# Fitting an antibody to the FKBP-type domain of trigger factor

An oily hollow with a polar rim asks two things of a binder: nonpolar side chains to cover the center, and partners for the charges and backbone groups around it. The FKBP-type PPIase domain of *Ehrlichia ruminantium* trigger factor posed this problem for an antibody Fv.

Target sequence: GDKVVVDYQNRIKGKMLKGGDTKDLAVIVGRGLVLKDFEDQLIGMKIGESKSFPIQFPDNYGVAYLVGKSADVSVTVKNIFMMKAI

Starting Fv: VH: QVQLQQSGPRLVRPSQTLSLTCAISGDSITSGYYGWSWIRQSPSRGLEWLGRTSVYTTSSDDYAVSVKSRITVNPDTSRNQFTLQLNSVTPEDTALYYCARDDDFVLSLGDPEPYWGQGTLVTVSS VL: QSALTQPASVSGSPGQSITISCTGTSSDIGDYEDVSWYQQHPDKAPKVLLYEVSRRASGVSSRFSGSKSGNTASLTISGLQAEDQADYHCSSYDDNKRYVFGGGTKLTVL

Predicted complex (target, then binder):
């Protein structure tokens, strides 16, 4: 449920994807709107921290030309908003 | 199935603001990482992308250079819609206006198939 | 002036195959798989035919196919029919995710 706001870069084999330099991307952890492995990498990160990691697109990914490819992802955490009990 | 339905005034006077709304049915504007775009078409310029909003991101390049000083595109998540505001219009802004859902180019699990609205003719004249 | 170049017109006879080209830069087309194609009949909104270069939108006939070589994307219509007479547009994105369109191609079925 927590919202993590990141600056984000995404490359496949050194080539930047279109939109691969996105600022202030909001990721709501656990909502299942982005790849699980990407969400998992954000767990435990602190504001101001940067991290780079590979992300594998699964065989059932919805965008056909990305199936089976690996992205090199870099993030910098800009802010974290904790989920409120409502 | 996703459908986009446009509404708004069809006649706007020069120097006023052109305002259009695109209502989304069959899915939620928050259900994925999508771009929600406005595109227009005129005989002199053909199809022309104007700009987009992305509910989960803000980008300095969300608007076409030709209109970026006059345009705003905003989501309204509570009404499941998004809007176009184009300020200081002239007769050159007369066109068919379309809304569309497109790819946000992130690591999303959404449906990559694009969807377009039916179009609304907006005339700018005295 | 369009960011993507299409021929202004193309013609063919019923039953033939025709191809419409869409040429851009490496950053518009050559390096990426984000080309879309649209069919537009007179007084109608554009209808999405293909996206991701070659994927057919829901309900689109297999007579429509797409491909890309270098900086040129192609739409091929096989088994040409009278109702295929329409305008055809291509689109992609520039480096900043800005949508760019071709100038359109008028297809005449003779």
């Amino acid at each position: 449920g927590d919202k993590v706001v990141v600056d984000y870069q995404n490359r496949i084999k050194g080539k930047m994807l279109k939109g691969g330099d996105t600022k202030d991307l909001a990721v709501i952890v656990g909502r299942g709107l982005v790849l699980k492995d990407f969400e998992d990498q954000l767990i435990g990160m602190k504001i101001g921290e940067s991290k780079s990691f590979p992300i594998q697109f699964p065989d059932n990914y919805g965008v056909a030309y990305l199936v089976g490819k690996s992205a090199d992802v870099s993030v910098t955490v800009k802010n974290i908003f904790m989920m409120k009990a409502i | 199935q996703v459908q986009l339905q446009q509404s708004g005034p069809r006649l706007v006077r020069p120097s006023q603001t052109l305002s259009l709304t695109c209502a989304i049915s069959g899915d939620s504007i928050t259900s994925g990482y999508y771009g929600w775009s406005w595109i227009r078409q005129s005989p002199s310029r053909g199809l022309e992308w104007l700009g987009r909003t992305s509910v989960y991101t803000t980008s300095s390049d969300d608007y076409a250079v030709s209109v970026k000083s006059r345009i705003t595109v905003n989501p309204d998540t509570s009404r499941n819609q998004f809007t176009l505001q184009l300020n200081s219009v002239t007769p050159e802004d007369t066109a068919l206006y379309y809304c569309a859902r497109d790819d946000d180019f992130v690591l999303s699990l959404g449906d990559p198939e694009p969807y377009w609205g039916q179009g609304t003719l907006v005339t700018v004249s005295s | 002036q369009s960011a993507l170049t299409q021929p202004a017109s193309v013609s063919g006879s019923p039953g033939q195959s025709i191809t419409i080209s869409c040429t851009g830069t490496s950053s518009d087309i050559g390096d990426y798989e984000d080309v879309s194609w649209y069919q537009q009949h007179p007084d109608k909104a554009p209808k999405v035919l293909l996206y991701e270069v070659s994927r057919r939108a829901s309900g689109v006939s297999s007579r429509f196919s797409g491909s890309k070589s270098g900086n040129t994307a192609s739409l091929t219509i096989s088994g040409l029919q009278a109702e295929d007479q329409a305008d055809y547009h291509c689109s992609s994105y520039d480096d900043n995710k800005r949508y760019v369109f071709g100038g359109g191609t008028k297809l005449t079925v003779l």

All structures and outcomes here came from computational predictions of the interface, not from measurements. Binder residues are marked HC (heavy chain) or LC (light chain), and unmarked residues belong to the target. Numbering is sequential along each chain.

## The heavy chain beside Leu33

In round 1, HC Tyr33Gly was predicted to weaken binding. The tyrosine, in CDR-H1, had rested against Leu25, Leu33 and Val34 and hydrogen-bonded to the Ala26 backbone. Glycine kept no steady contact, probably leaving this nonpolar patch poorly covered.

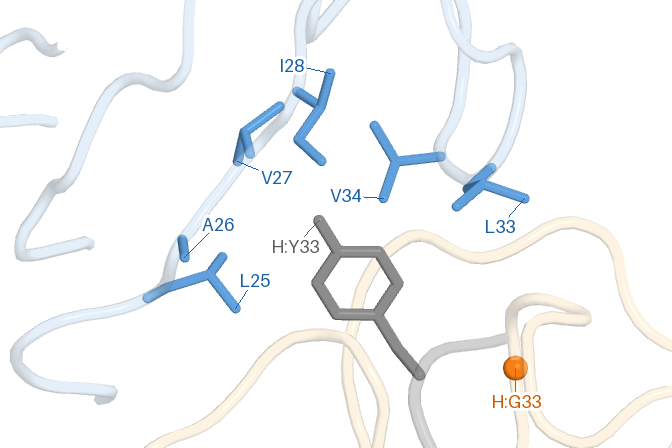
HC Tyr33Gly beside Leu25, Ala26, Leu33 and Val34, with the old side chain gray, the new one orange and target residues blue. These views use one predicted model apiece and draw its polar contacts as dashes; the text goes by what most predictions agree on, which may be fewer bonds.

Round 2, HC Gly32Leu, was also predicted to be damaging. Leucine packed against Leu33, which glycine had only grazed, but HC Tyr33 lost Leu25, HC Leu109 lost Tyr61 and HC Pro112 lost Val63. The added bulk may have unsettled the surrounding fit. The starting design remained the current lead.

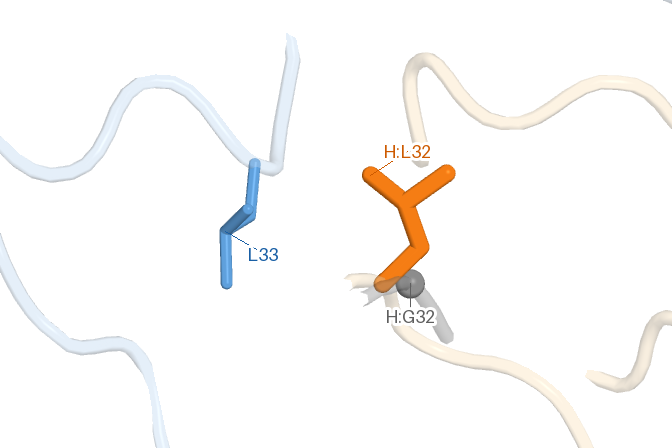
HC Gly32Leu next to the target's Leu33.

## CDR-H3 and the flanking loops

Round 3 combined HC Val106Pro + LC Asp94Gln + LC Asp95Ser and was predicted to improve binding. Valine had merely brushed Tyr8 and Tyr61, whereas proline settled against Asn10, Leu17, Lys18 and Gly19. Neither new LC residue held a steady contact, though removing two aspartates changed the binder's charge. The proline's packing offered one explanation, but no edit was tested alone. All three were carried forward into the current lead.

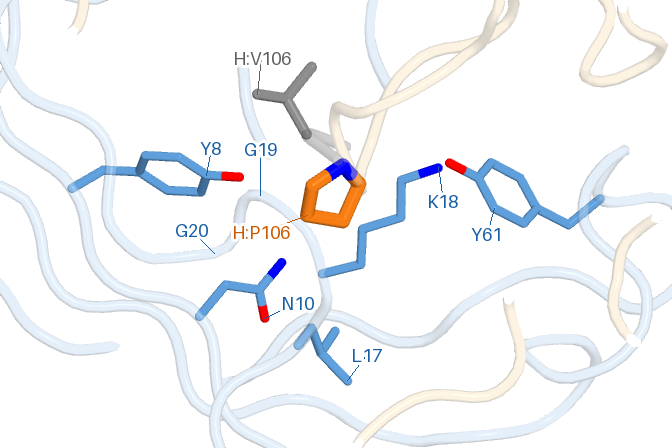
HC Val106Pro among Tyr8, Asn10, Leu17, Lys18, Gly19 and Tyr61.

HC Tyr33Phe, in round 4, was predicted to impair binding slightly and was dropped. The ring still covered Leu25, Leu33 and Val34, but the hydrogen bond to the Ala26 backbone disappeared with the hydroxyl. Set beside the larger penalty for glycine, this suggested that ring and hydroxyl both contributed.

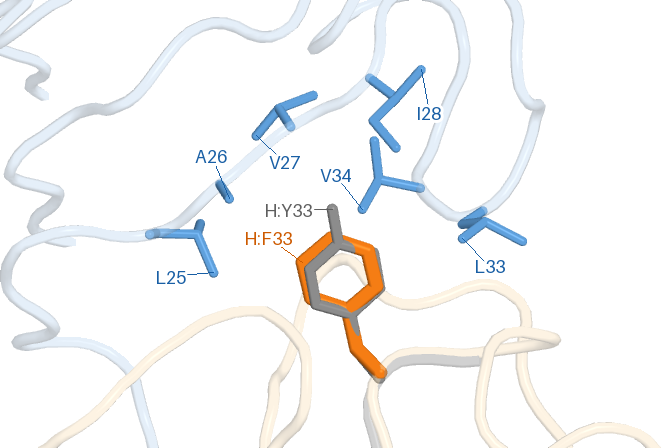
HC Tyr33Phe beside Leu25, Ala26, Leu33 and Val34.

Round 5, HC Tyr56Phe + HC Pro106Val + HC Ser108Pro, was predicted to be tolerated. Like every tie, it left the current lead in place. HC Phe56 lost the hydrogen bond to Arg31 but kept its backbone bond with Ala26, and HC Pro108 preserved the backbone bond to Tyr61. HC Val106 traded proline's contacts for Tyr8, Thr22 and Leu25, so proline at HC position 106 appeared dispensable in this combination.

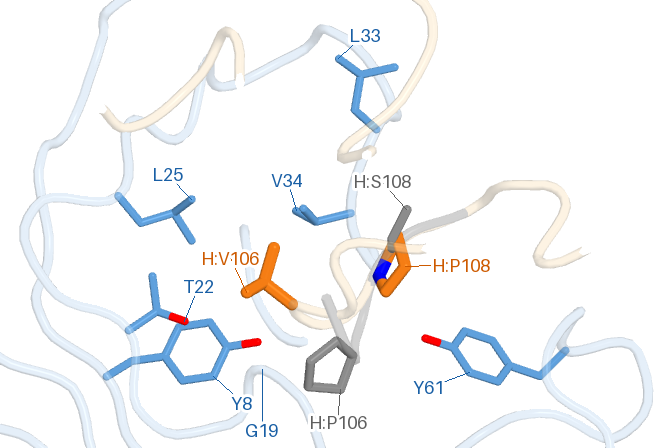
HC Pro106Val + HC Ser108Pro with Tyr8, Thr22, Leu25 and Tyr61.

For LC Glu33Tyr in round 6, predicted binding was essentially unchanged. Glutamate had leaned on Tyr65, while tyrosine met Met16 and Leu17. Across the interface, HC Tyr33 and HC Tyr56 lost their bonds to Ala26 and found other partners, so gains and losses may have balanced.

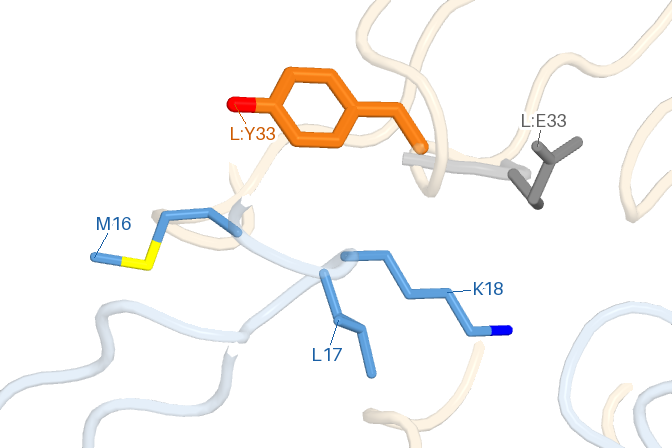
LC Glu33Tyr near Met16, Leu17 and Lys18, with the old binder overlaid on the new pose.

Round 7 brought HC Tyr56Ile + HC Pro106Phe + HC Pro112Asn, which was predicted to be severely damaging. HC Phe106 reached Tyr8, Phe57 and Val73 while retaining Asn10 and Leu17. However, HC Ile56 lost the bonds to Ala26 and Arg31 and scarcely met Leu33, and HC Asn112 only skimmed Gly62 and Val63, where proline had packed. Those losses may have outweighed the new packing, though no single edit could be blamed. The set was discarded.

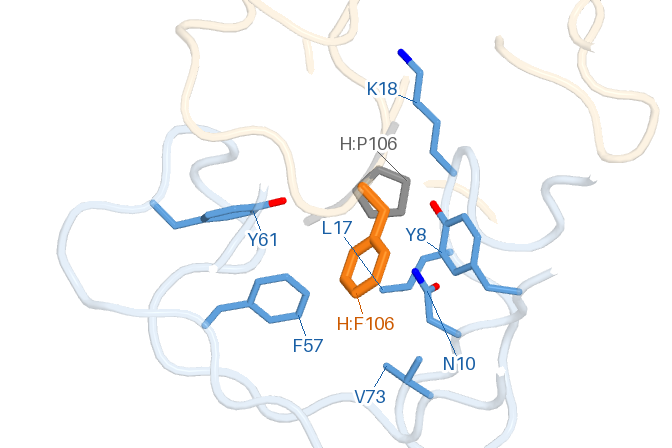
HC Pro106Phe among Tyr8, Asn10, Leu17, Phe57 and Val73.

## The Ala26 strand and the rim

HC Ser31Thr was predicted to be neutral in round 8. Both residues made only glancing contact with Leu33, so the extra methyl group apparently had little to engage.

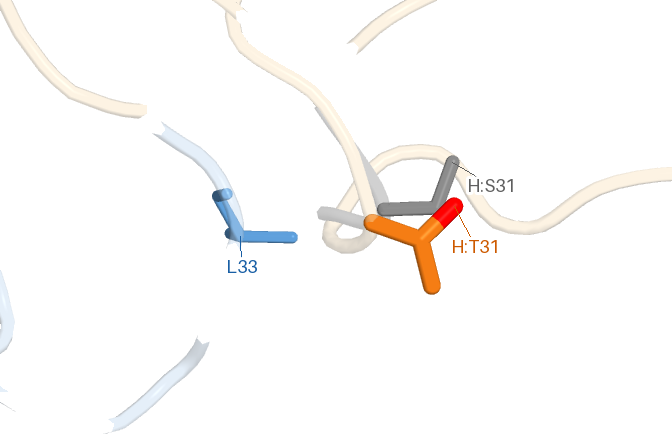
HC Ser31Thr near the target's Leu33.

Round 9 tested HC Tyr56Phe alone, and it was predicted to be tolerated. Phenylalanine kept the backbone bond with Ala26 and the contact with Leu33, giving up the Arg31 hydrogen bond and the packing against Ala26. This hydroxyl seemed less valuable than that of HC Tyr33, perhaps because water can readily satisfy a flexible arginine.

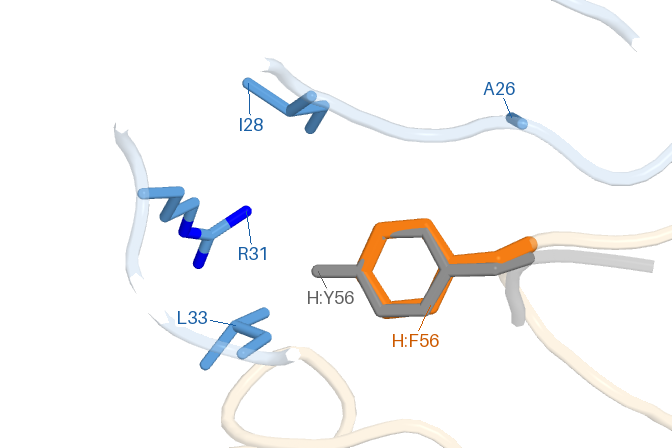
HC Tyr56Phe with Ala26, Ile28, Arg31 and Leu33.

In round 10, HC Thr58Gln + LC Tyr32Leu + LC Tyr99Gln left predicted binding about the same. HC Gln58 gained packing and a backbone bond with Asp24, where threonine had only brushed Lys23. LC Leu32 kept Leu17 and exchanged Lys18 for Ile12, Lys15 and Lys69, while LC Gln99 lost a hydrogen bond to Lys18. The new contacts may have offset the looser hold on that lysine.

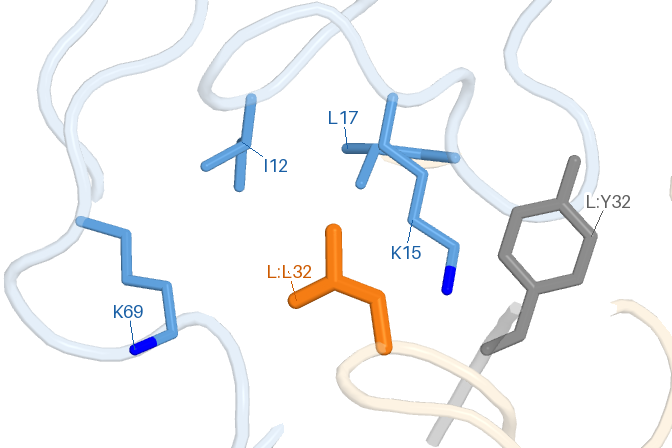
LC Tyr32Leu near Ile12, Lys15, Leu17 and Lys69, with the old binder overlaid on the new pose.

## The aromatic hollow and its surroundings

HC Leu107Phe, in round 11, was predicted to be tolerated. Leucine had sat against Tyr8, Phe38 and Phe57. The larger ring left Tyr8 but reached residues including Ile55, Ala71 and Val73, and the backbone bond with Leu35 survived. HC Pro106 and HC Pro112 lost some packing, which may explain why a fuller hollow brought no net gain.

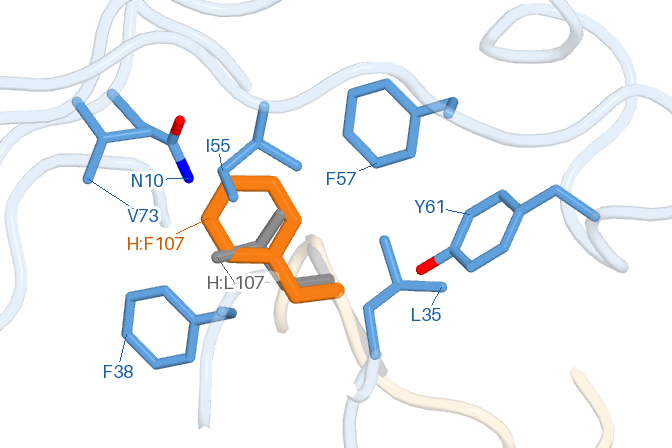
HC Leu107Phe among Leu35, Phe38, Ile55, Phe57 and Val73.

Round 12, LC Asp28Asn, was predicted to strengthen binding slightly and joined the current lead. Neither residue touched the target steadily, so direct contacts did not explain the result. Elsewhere, LC Asp31 gained a salt bridge with Lys15, and HC Thr57 and HC Ser59 engaged Asp24, suggesting an indirect effect.

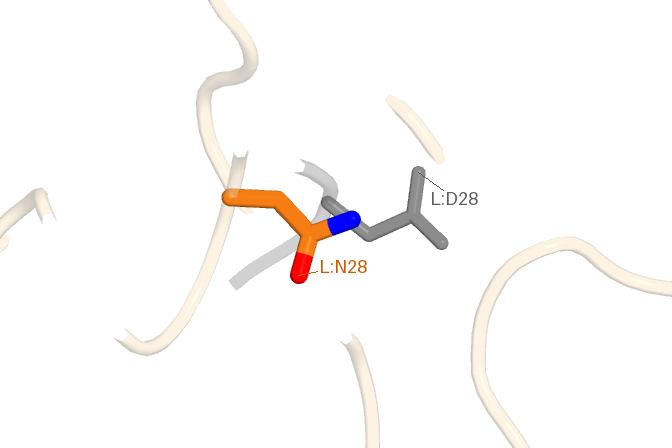
LC Asp28Asn, with no target residue close enough to be drawn.

With HC Leu109Trp in round 13, predicted binding held level. Tryptophan retained leucine's backbone bond with Leu33 and its packing against Leu33, Val34, Leu35 and Tyr61, then added Pro58 and Asn60. Leucine may already have covered the useful surface.

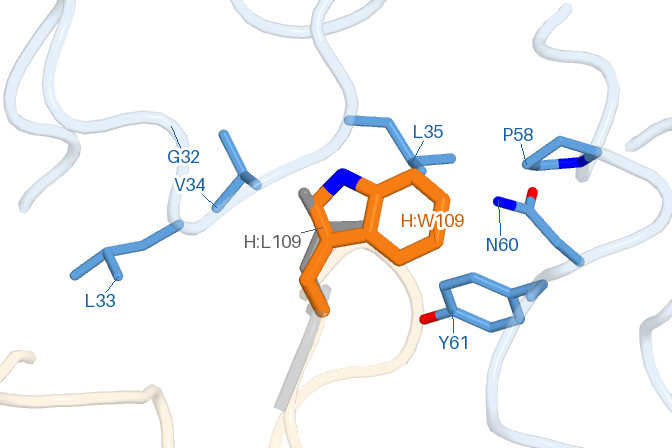
HC Leu109Trp beside Leu33, Val34, Leu35, Pro58, Asn60 and Tyr61.

Round 14, HC Ser108Leu, was predicted to be neutral. Leucine added contacts with Val34 and Phe38, while HC Thr30 and HC Tyr56 lost their bonds to Arg31. Serine, proline and leucine all kept the backbone bond to Tyr61, suggesting that this position worked mainly through its main chain.

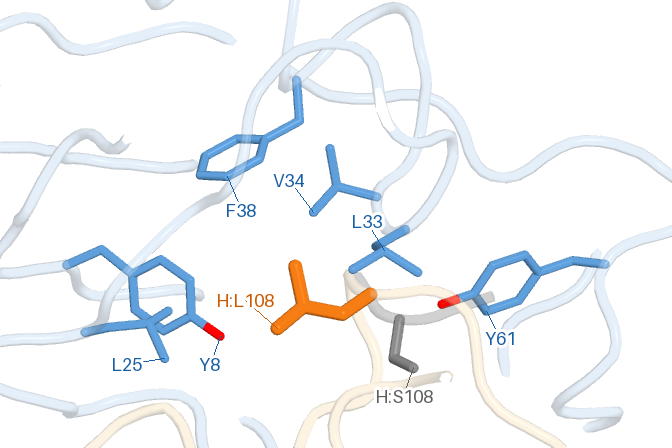
HC Ser108Leu near Val34, Phe38 and Tyr61.

## Backbone contacts at Ala26 and Lys18

In round 15, HC Tyr56Met was predicted to impair binding and was not kept. The backbone bond with Ala26 remained, but the packing against Ala26 and Leu33 and the bond to Arg31 vanished. Since phenylalanine had managed without Arg31, the likelier cause was losing a flat, rigid ring against Leu33.

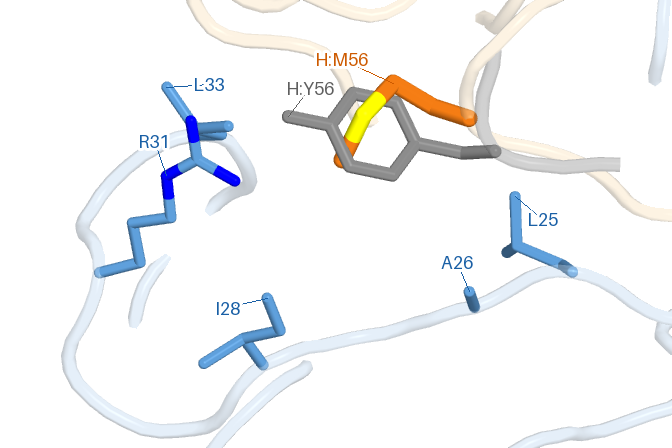
HC Tyr56Met with Ala26, Ile28, Arg31 and Leu33.

HC Asp103Ile, in round 16, was predicted to be slightly advantageous and entered the current lead. Both residues bonded to Lys18 through their backbone, an interaction that needed no carboxylate. HC Tyr33 gained packing against Ala26, while LC Tyr93 and LC Lys97 lost hydrogen bonds. These shifts did not clearly explain the gain.

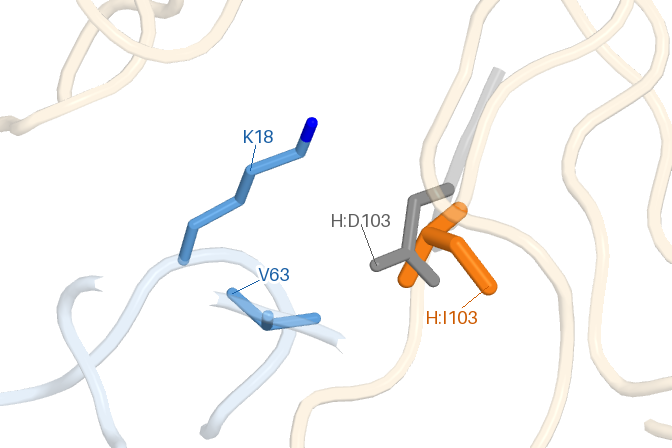
HC Asp103Ile near Lys18 and Val63.

## What this target wants from a binder

The best design carried HC Asp103Ile + HC Val106Pro + LC Asp28Asn + LC Asp94Gln + LC Asp95Ser. Together these edits were predicted to improve binding greatly over the start, with a confidently modelled interface.

Best design: VH: QVQLQQSGPRLVRPSQTLSLTCAISGDSITSGYYGWSWIRQSPSRGLEWLGRTSVYTTSSDDYAVSVKSRITVNPDTSRNQFTLQLNSVTPEDTALYYCARDIDFPLSLGDPEPYWGQGTLVTVSS VL: QSALTQPASVSGSPGQSITISCTGTSSNIGDYEDVSWYQQHPDKAPKVLLYEVSRRASGVSSRFSGSKSGNTASLTISGLQAEDQADYHCSSYQSNKRYVFGGGTKLTVL

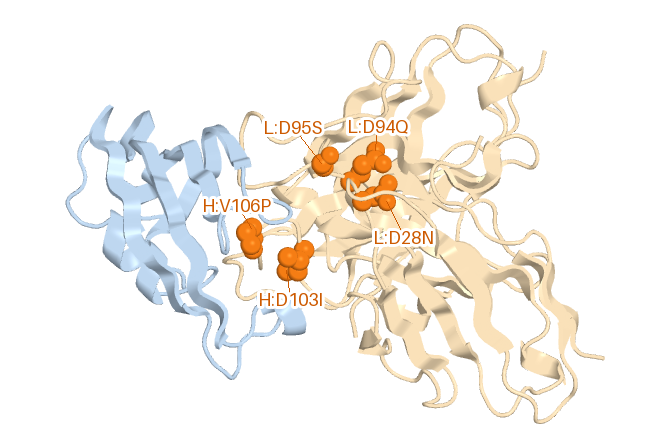
The whole final complex, with the target pale blue, the binder pale orange and side chains that differ from the start as orange spheres.

The predictions favored a nonpolar CDR-H3 across the hollow. HC Phe105, Pro106 and Leu107 gathered around Tyr8, HC Leu109 covered Leu33 through Leu35, and HC Pro112 lay against Gly62 and Val63. Backbone bonds from HC positions 107 to 109 secured the loop. Leucine sufficed at HC positions 107 and 109, where larger aromatics brought no predicted gain.

Beside the Ala26 strand, the models preferred two rings: tyrosine at HC position 33, with its hydroxyl reaching the target backbone, and tyrosine or phenylalanine at HC position 56. On the rim, HC Asp102 and LC Asp34 paired with Lys18, and LC Asp31 with Lys15, although these were never edited. Every improvement removed at least one aspartate that made no salt bridge, hinting that acidic side chains were best reserved for positions facing a lysine.

The predictions argued against removing either flanking ring or crowding HC position 32 with leucine. They also cautioned against adding bulk merely to gain contacts, since new packing in one place often came with losses in another.